# Mutating a minibinder against nicotianamine synthase

The target is nicotianamine synthase from a Bacillota bacterium.

Target sequence: MLITALTQKIEWLANQSRLFYPMVALYYKNMIKREVKLAELKPGDNVLCIGGGPCPYTAIMLHQLTGASVTVVDNNEECVQQSADLIRRMGLEDAIRIVCGEGEEMDCAGFTVIHLALQVSPKGKVLKNLLARAGNGVKILVRLPKELMNGLYCPLESCPLPCCKCIKHSFFTNVGNTALYIKGGAVW

Starting binder: MRKLTLAEKRARFRRRLRERAPVTEEQLDYITKLADKAVRRNGGLTEEQTEALAEHFAIAENQ

Here is the predicted structure of the unmutated complex.
């Protein structure tokens, strides 16, 4: 395997995930709890997280707060390898699965909740594809940037579908809000 | 070339953290509090560890 400077950086960050996970998770705990409440997540849910990176904080916290099964899809092979290794080291591999692929190409059968990361781009296209392919009643959570961060993160401008509910987040995060979409629940 | 004061060293380090990750000022405050708190209990976080922690906040933000 060819080792690049980017691969070495990802490995270096991943090696510190066990030390940093509780610190970072504590900082975001309230935001995740609010998203759990927004989607009414339950232990029987099967969650798809699109965009996990080398340490899947959101997936781990969602599982730990709810007992739900979680699948994370990321298109970066090194991130997938490092995430999967972390999940195994934490003893969570029976509940959390890491997959390499494109989120919009994932088979949505069997997922009851889909969580779209802040960095997913283009958000509108991905959301439209998921809504077209998902089963009726599937809940899709979409993290959206604050307006001042639009140059760094993709907003939802290319898909103006109305959401069912939305929560705003405070100043501590670059996530402006989380929007909930329900397949078959949309209103016009 | 003169030696940096403690305040100048801290400002330089804080700027380095911002260059590593698009962290908020609240995140930087939290990171620095964690680094200082660890000093009292466990000998603290090194500058290298604190830089990695800032990048972990960016990882969490991107999800």
């Amino acid at each position: 395997m060819l080792i690049t400077a980017l691969t070495q950086k990802i490995e270096w960050l991943a090696n510190q995930s066990r030390l940093f996970y509780p610190m970072v998770a504590l900082y975001y705990k309230n935001m995740i709890k609010r998203e759990v409440k927004l989607a009414e997540l339950k232990p029987g849910d099967n969650v798809l997280c699109i965009g996990g990176g080398p340490c899947p904080y959101t997936a781990i916290m969602l599982h730990q707060l709810t007992g739900a099964s979680v699948t994370v899809v990321d298109n970066n092979e090194e991130c997938v390898q490092q995430s999967a290794d972390l999940i195994r080291r934490m003893g969570l591999e029976d509940a959390i699965r890491i997959v390499c692929g494109e989120g919009e190409e994932m088979d949505c059968a069997g997922f009851t909740v889909i969580h779209l990361a802040l960095q997913v781009s283009p958000k509108g296209k991905v959301l439209k594809n998921l809504l077209a392919r998902a089963g009726n009643g599937v809940k899709i959570l979409v993290r959206l940037p604050k307006e001042l961060m639009n140059g760094l993160y993709c907003p939802l401008e290319s898909c103006p579908l109305p959401c069912c509910k939305c929560i705003k987040h405070s100043f501590f995060t670059n996530v402006g809000n989380t929007a909930l979409y329900i397949k078959g629940g949309a209103v016009w | 070339m003169r030696k940096l004061t403690l305040a100048e060293k801290r400002a330089r380090f804080r700027r380095r953290l911002r260059e590593r990750a698009p962290v908020t000022e609240e995140q930087l405050d939290y990171i620095t509090k964690l680094a200082d708190k660890a000093v009292r209990r466990n000998g603290g976080l090194t500058e290298e560890q604190t830089e990695a922690l800032a990048e972990h906040f960016a990882i969490a933000e991107n999800q």

All structures and binding effects here come from computation, and none has been measured at the bench.

## Binder helix 3 and the target's N-terminal helices

The first mutant carries Q49E, H56F and E61Q, all in helix 3, and its predicted affinity is far lower than that of the starting design, the incumbent. Binder Q49 only grazes the target, but H56 hydrogen-bonds to target Y57 and the L13 backbone, and binder E61 bonds to target Y28, T173 and the N174 backbone. The mutant cannot be placed reliably, so no new contacts explain the loss.

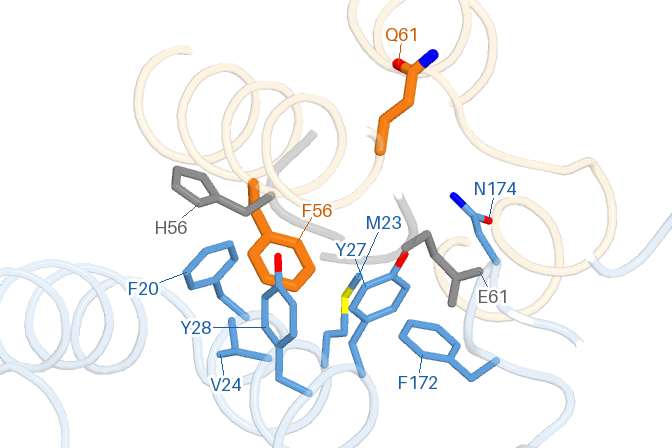
H56F and E61Q, with old side chains gray, new ones orange, and target residues including F20, Y28 and N174 blue. The close-ups each come from a single predicted structure, whose polar contacts are dashed; the text follows the consensus of the predictions, so the two can differ.

T50V with H56A is predicted to destabilize the complex severely. Binder T50 has no lasting contact, while alanine at 56 removes the ring that lies against target L13, S17 and F20. Again no dependable binding mode emerges, and neither mutation can be singled out.

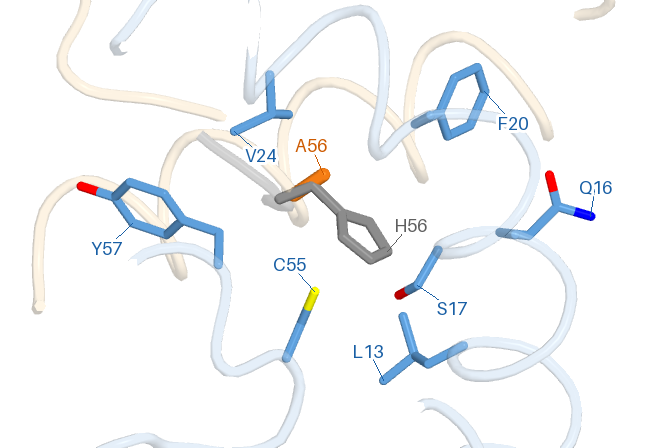
H56A beside target L13, S17, F20 and Y57.

With V39Y and N42L in helix 2 and E61L in helix 3, predicted affinity is higher. Binder Y39 makes no steady contact, and L42 brushes target L19 and M23. Binder L61 gives up the glutamate's hydrogen bonds to rest on target Y27, while its backbone bonds to target Y153. Leucine may suit this aromatic patch by avoiding the cost of burying a charge, though its effect is not isolated. This mutant becomes the incumbent.

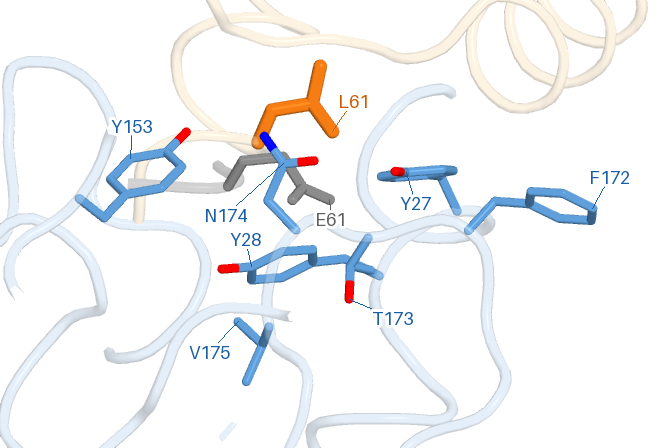
E61L among target Y27, Y28, Y153 and T173.

## The binder's loop and the faces of helices 2 and 3

P22D, in the loop before helix 2, and Y30F, within that helix, together lower predicted affinity. Binder D22 keeps the backbone hydrogen bond to target N174 but loses proline's packing against target M149, L152 and Y153. Binder F30 touches target Y27 and F172 just as the tyrosine does. The likelier cause is therefore the loop, where a charged side chain replaces a rigid, nonpolar ring.

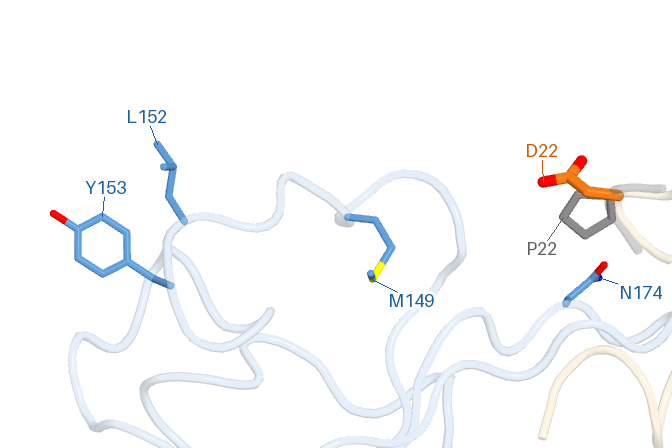
P22D near target M149, L152, Y153 and N174.

The combination of E26A in helix 2 with E48S, L53F and L61I in helix 3 is predicted to destabilize the complex. Binder position 26 stays marginal, and the short S48 loses the contact with target W12. Binder F53 reaches target M23 as well as F20, while binder I61 keeps target Y27 but drops the backbone bond to Y153. The added aromatic packing apparently does not cover these losses.

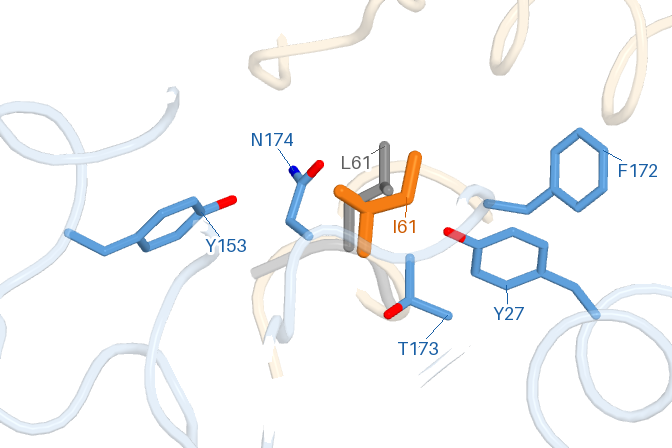
L61I with target Y27, Y153 and F172.

Predicted affinity rises when H56A is paired with L61M. Binder A56 gives up histidine's contacts with target S17 and F20, and bonds to target Y57 through its backbone. Binder M61 still lies on target Y27, while binder R41 and L42 gain packing on target M23 and F20, respectively. A small residue at 56 and a flexible one at 61 may let the helices settle better. Since H56A also appears in the severe loss with T50V, its value seems to depend on the surrounding sequence. H56A and L61M are carried forward.

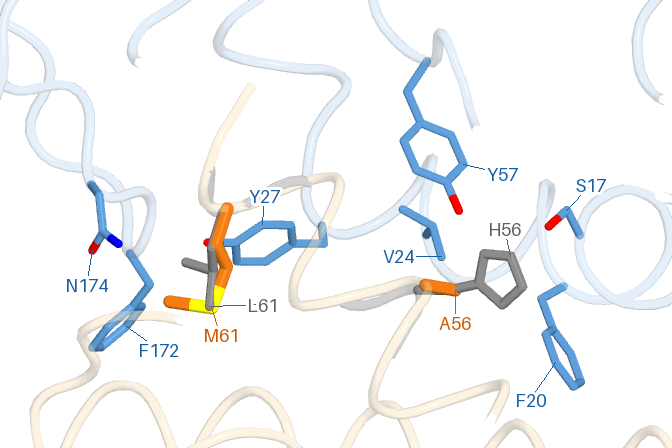
H56A and L61M with target S17, F20, Y27 and Y57.

K9M and R16A in helix 1, I31N in helix 2 and F57I in helix 3 are together predicted to stabilize the complex greatly. Neither helix 1 position contacts the target steadily. Binder N31 trades packing on target Y27 for a hydrogen bond to Y28. Binder I57 only skims target Y28, whereas the phenylalanine lies against target V24 and Y27. Binder Q27 and Y30 gain bonds to the backbones of target F171 and Y27, respectively. Removing the bulky ring may make room for helix 2, but no single mutation can take the credit. All four pass into the new incumbent.

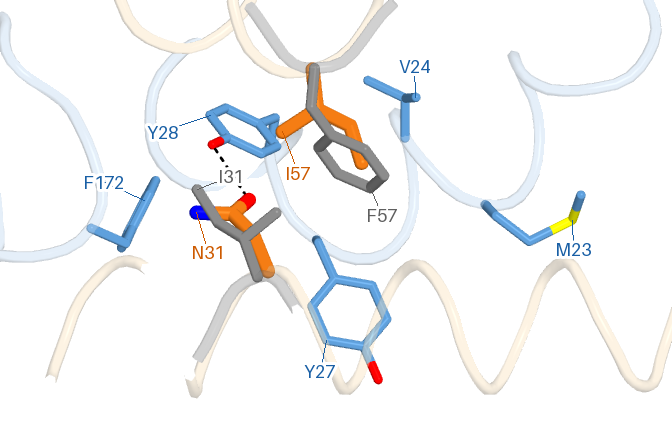
F57I and I31N beside target V24, Y27 and Y28.

For the mutant with P22A, K33M, A60R and M61L, predicted affinity is far lower. In the incumbent, the backbones of binder P22 and M61 bond to target N174, binder K33 leans on target Y27, and binder A60 sits against target Y28. A long, charged arginine may not fit the alanine's space, but the mutant has no trustworthy pose to confirm this.

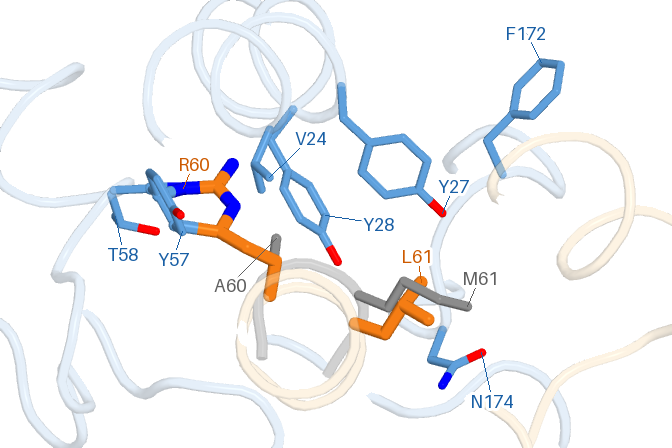
M61L and A60R among target Y27, Y28, Y57 and N174.

Introducing N31I, A56L and M61A is predicted to destabilize the complex strongly. Binder I31 returns to packing on target Y27, and its side chain cannot hydrogen-bond to Y28. Binder L56 meets target Q16, S17 and F20 instead of Y57, while binder A61 keeps the backbone bond to target N174 but not to T173. Contacts with target F171 are lost too, suggesting that bulk at 56 or the missing amide at 31 disturbs how the binder sits.

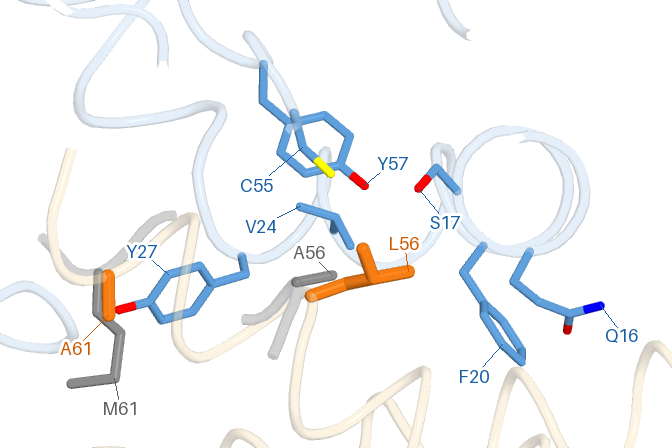
M61A and A56L with target Q16, S17, F20 and Y27.

## Binder helix 2 against target M23 and Y27

Predicted affinity falls sharply with L34F, R41K and M61L. Binder L34 nestles among target M23, V24, Y27 and Y28, of which phenylalanine keeps only M23 and Y27. Binder K41 scarcely reaches target M23, where the arginine packs, and binder L61 loses the backbone bond to target T173. The hydrogen bonds from binder Y30 and N31 to the target's Y27 backbone and Y28 also go, perhaps because the larger ring displaces helix 2.

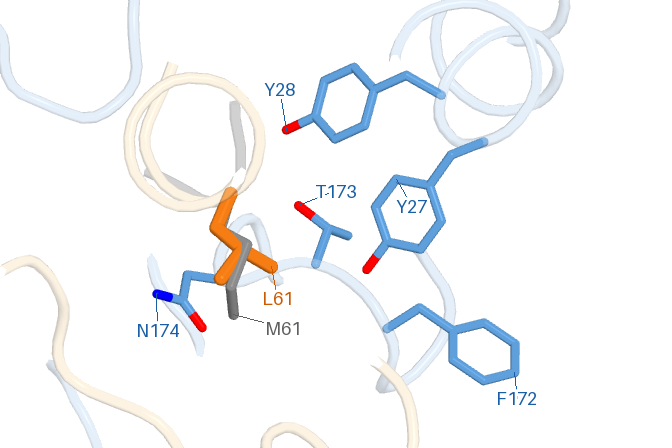
M61L near target Y27, T173 and N174.

The pair L34Y and A60G gives much lower predicted affinity. Binder Y34 gains a hydrogen bond to the target's M23 backbone but loses V24 and Y28, and the same bonds from binder Y30 and N31 disappear. Binder G60 lacks the methyl group that rests on target Y28. Both a poorly fitting ring and glycine's tendency to loosen a helix could contribute.

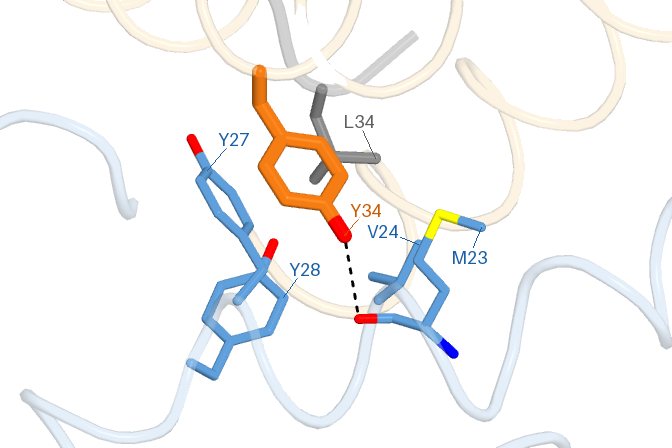
L34Y against target M23, V24, Y27 and Y28.

E26V, L34W and A52Y are predicted to make the complex far less stable. Binder V26 keeps the contact with target F171. In helix 3, binder Y52 extends beyond target W12 and F20 to L13, Q16 and S17, hydrogen-bonding to the serine. Binder W34 reaches target L26 but loses V24 and Y28, and those bonds from binder Y30 and N31 vanish again. Every aromatic tried at 34 shares these losses, which suggests that the site prefers leucine's compact shape, although none is tested alone.

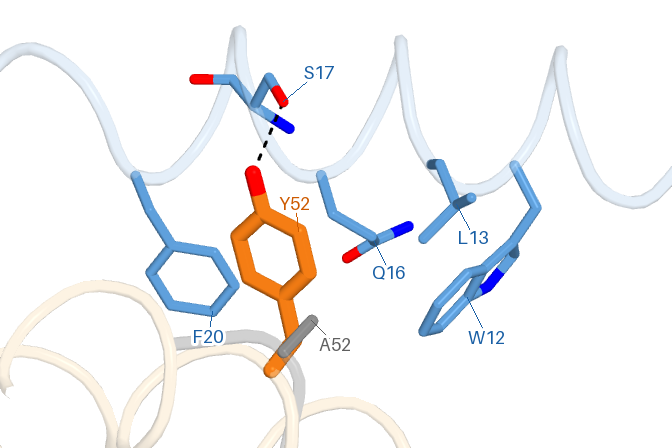
A52Y beside target W12, L13, Q16, S17 and F20.

A mutant combining A38V and L42D in helix 2 with M61I and N62S in helix 3 has far lower predicted affinity. Binder V38 adds contact with target F20, and binder I61 with target Y27, but binder D42 abandons leucine's patch on target L19, F20 and M23. Binder S62 bonds to target Y153 instead of Q119 and N174, and the whole binder shifts. A carboxylate facing that greasy patch is one plausible cause.

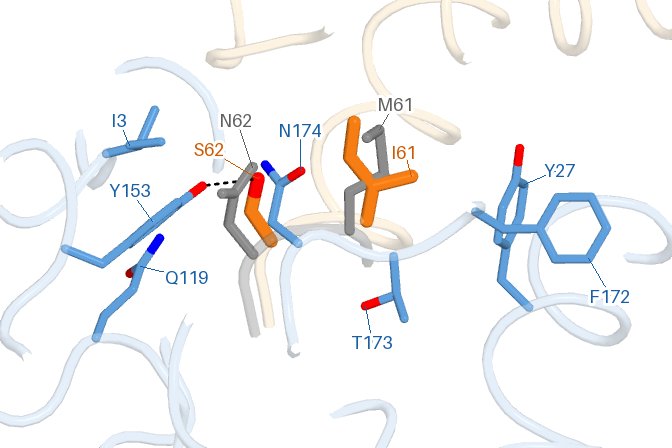
M61I and N62S among target Y27, Q119, Y153 and N174.

## The binder's C-terminus and the start of helix 2

Y30A, K33D and Q63S bring a large predicted destabilization of the complex. Binder A30 and D33 both lose their packing on target Y27. The binder's terminal Q63 reaches into a pocket, hydrogen-bonding to the backbones of target G52, C55, Y57 and T58 and to the T58 side chain. Serine appears too short for this, and binds only through its own backbone, to target L118 and R143. Either region could account for the drop.

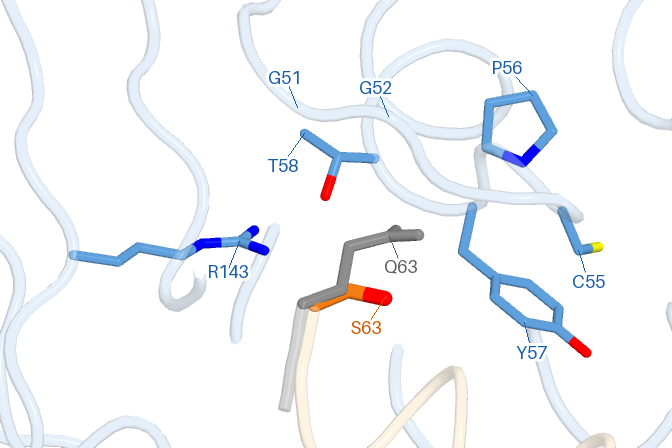
Q63S with target G52, C55, Y57, T58 and R143.

With Q27N and K33P, predicted affinity is much lower. Binder Q27 lies on target F171 and F172 and bonds to N174 and the backbones of F171 and T173. Asparagine, one carbon shorter, retains only the bond to F171. Binder P33 hardly meets target Y27 and, lacking a backbone NH, may also distort helix 2.

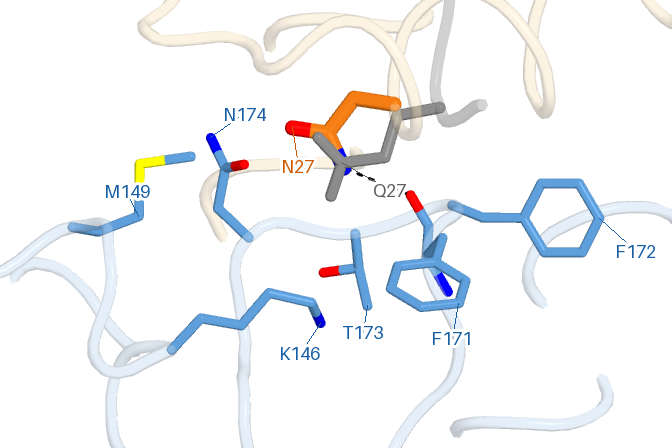
Q27N beside target F171, F172, T173 and N174.

Q27E, L53F and A56S are predicted to destabilize the complex. Binder E27 keeps only the packing on target F172, probably because a carboxylate cannot donate hydrogen bonds to backbone carbonyls as an amide can. Binder F53 adds contact with target M23, and binder S56 bonds to target Y57, but these gains do not appear to compensate. The incumbent stands.

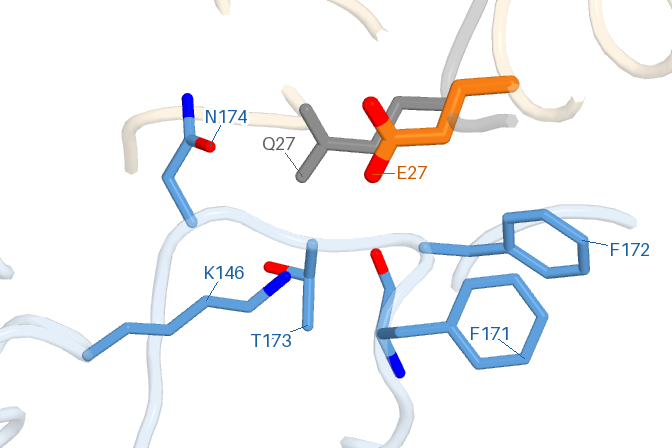
Q27E near target K146, F171, F172 and N174.

## The whole interface

The best design overall carries K9M, R16A, I31N, V39Y, N42L, H56A, F57I and E61M. Its interface is modelled with confidence, and its predicted affinity is far higher than that of the starting binder.

Final binder: MRKLTLAEMRARFRRALRERAPVTEEQLDYNTKLADKAYRRLGGLTEEQTEALAEAIAIAMNQ

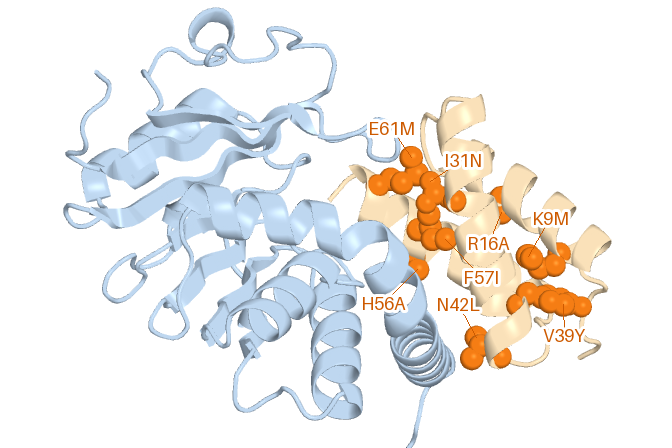
The final complex, with the target pale blue, the binder pale orange and side chains that differ from the start as orange spheres.

Because the mutations come in groups, preferences at single positions are inferences. The predictions favor a helix 2 that covers the target's hydrophobic surface from L19 to Y28, with leucines at binder positions 34 and 42, tyrosine at 30 and a long side chain such as lysine at 33. Around this core they favor neutral amides of the right reach: binder Q27 for the target's F171–N174 loop, binder N31 for target Y28, binder N62 for target N174, and binder Q63 for the backbone pocket between target G52 and T58. They also favor proline at binder position 22 and modest side chains along helix 3, with alanine at 52, 56 and 60, isoleucine at 57 and methionine at 61.

The predictions disfavor aromatic rings at binder position 34, acidic residues at 22, 27, 33 and 42, shorter side chains at 27 and 63, bulk at 56 and 60, and proline or glycine within the contacting helices. Added local contact from a larger side chain repeatedly comes with lower predicted affinity when established hydrogen bonds are lost elsewhere.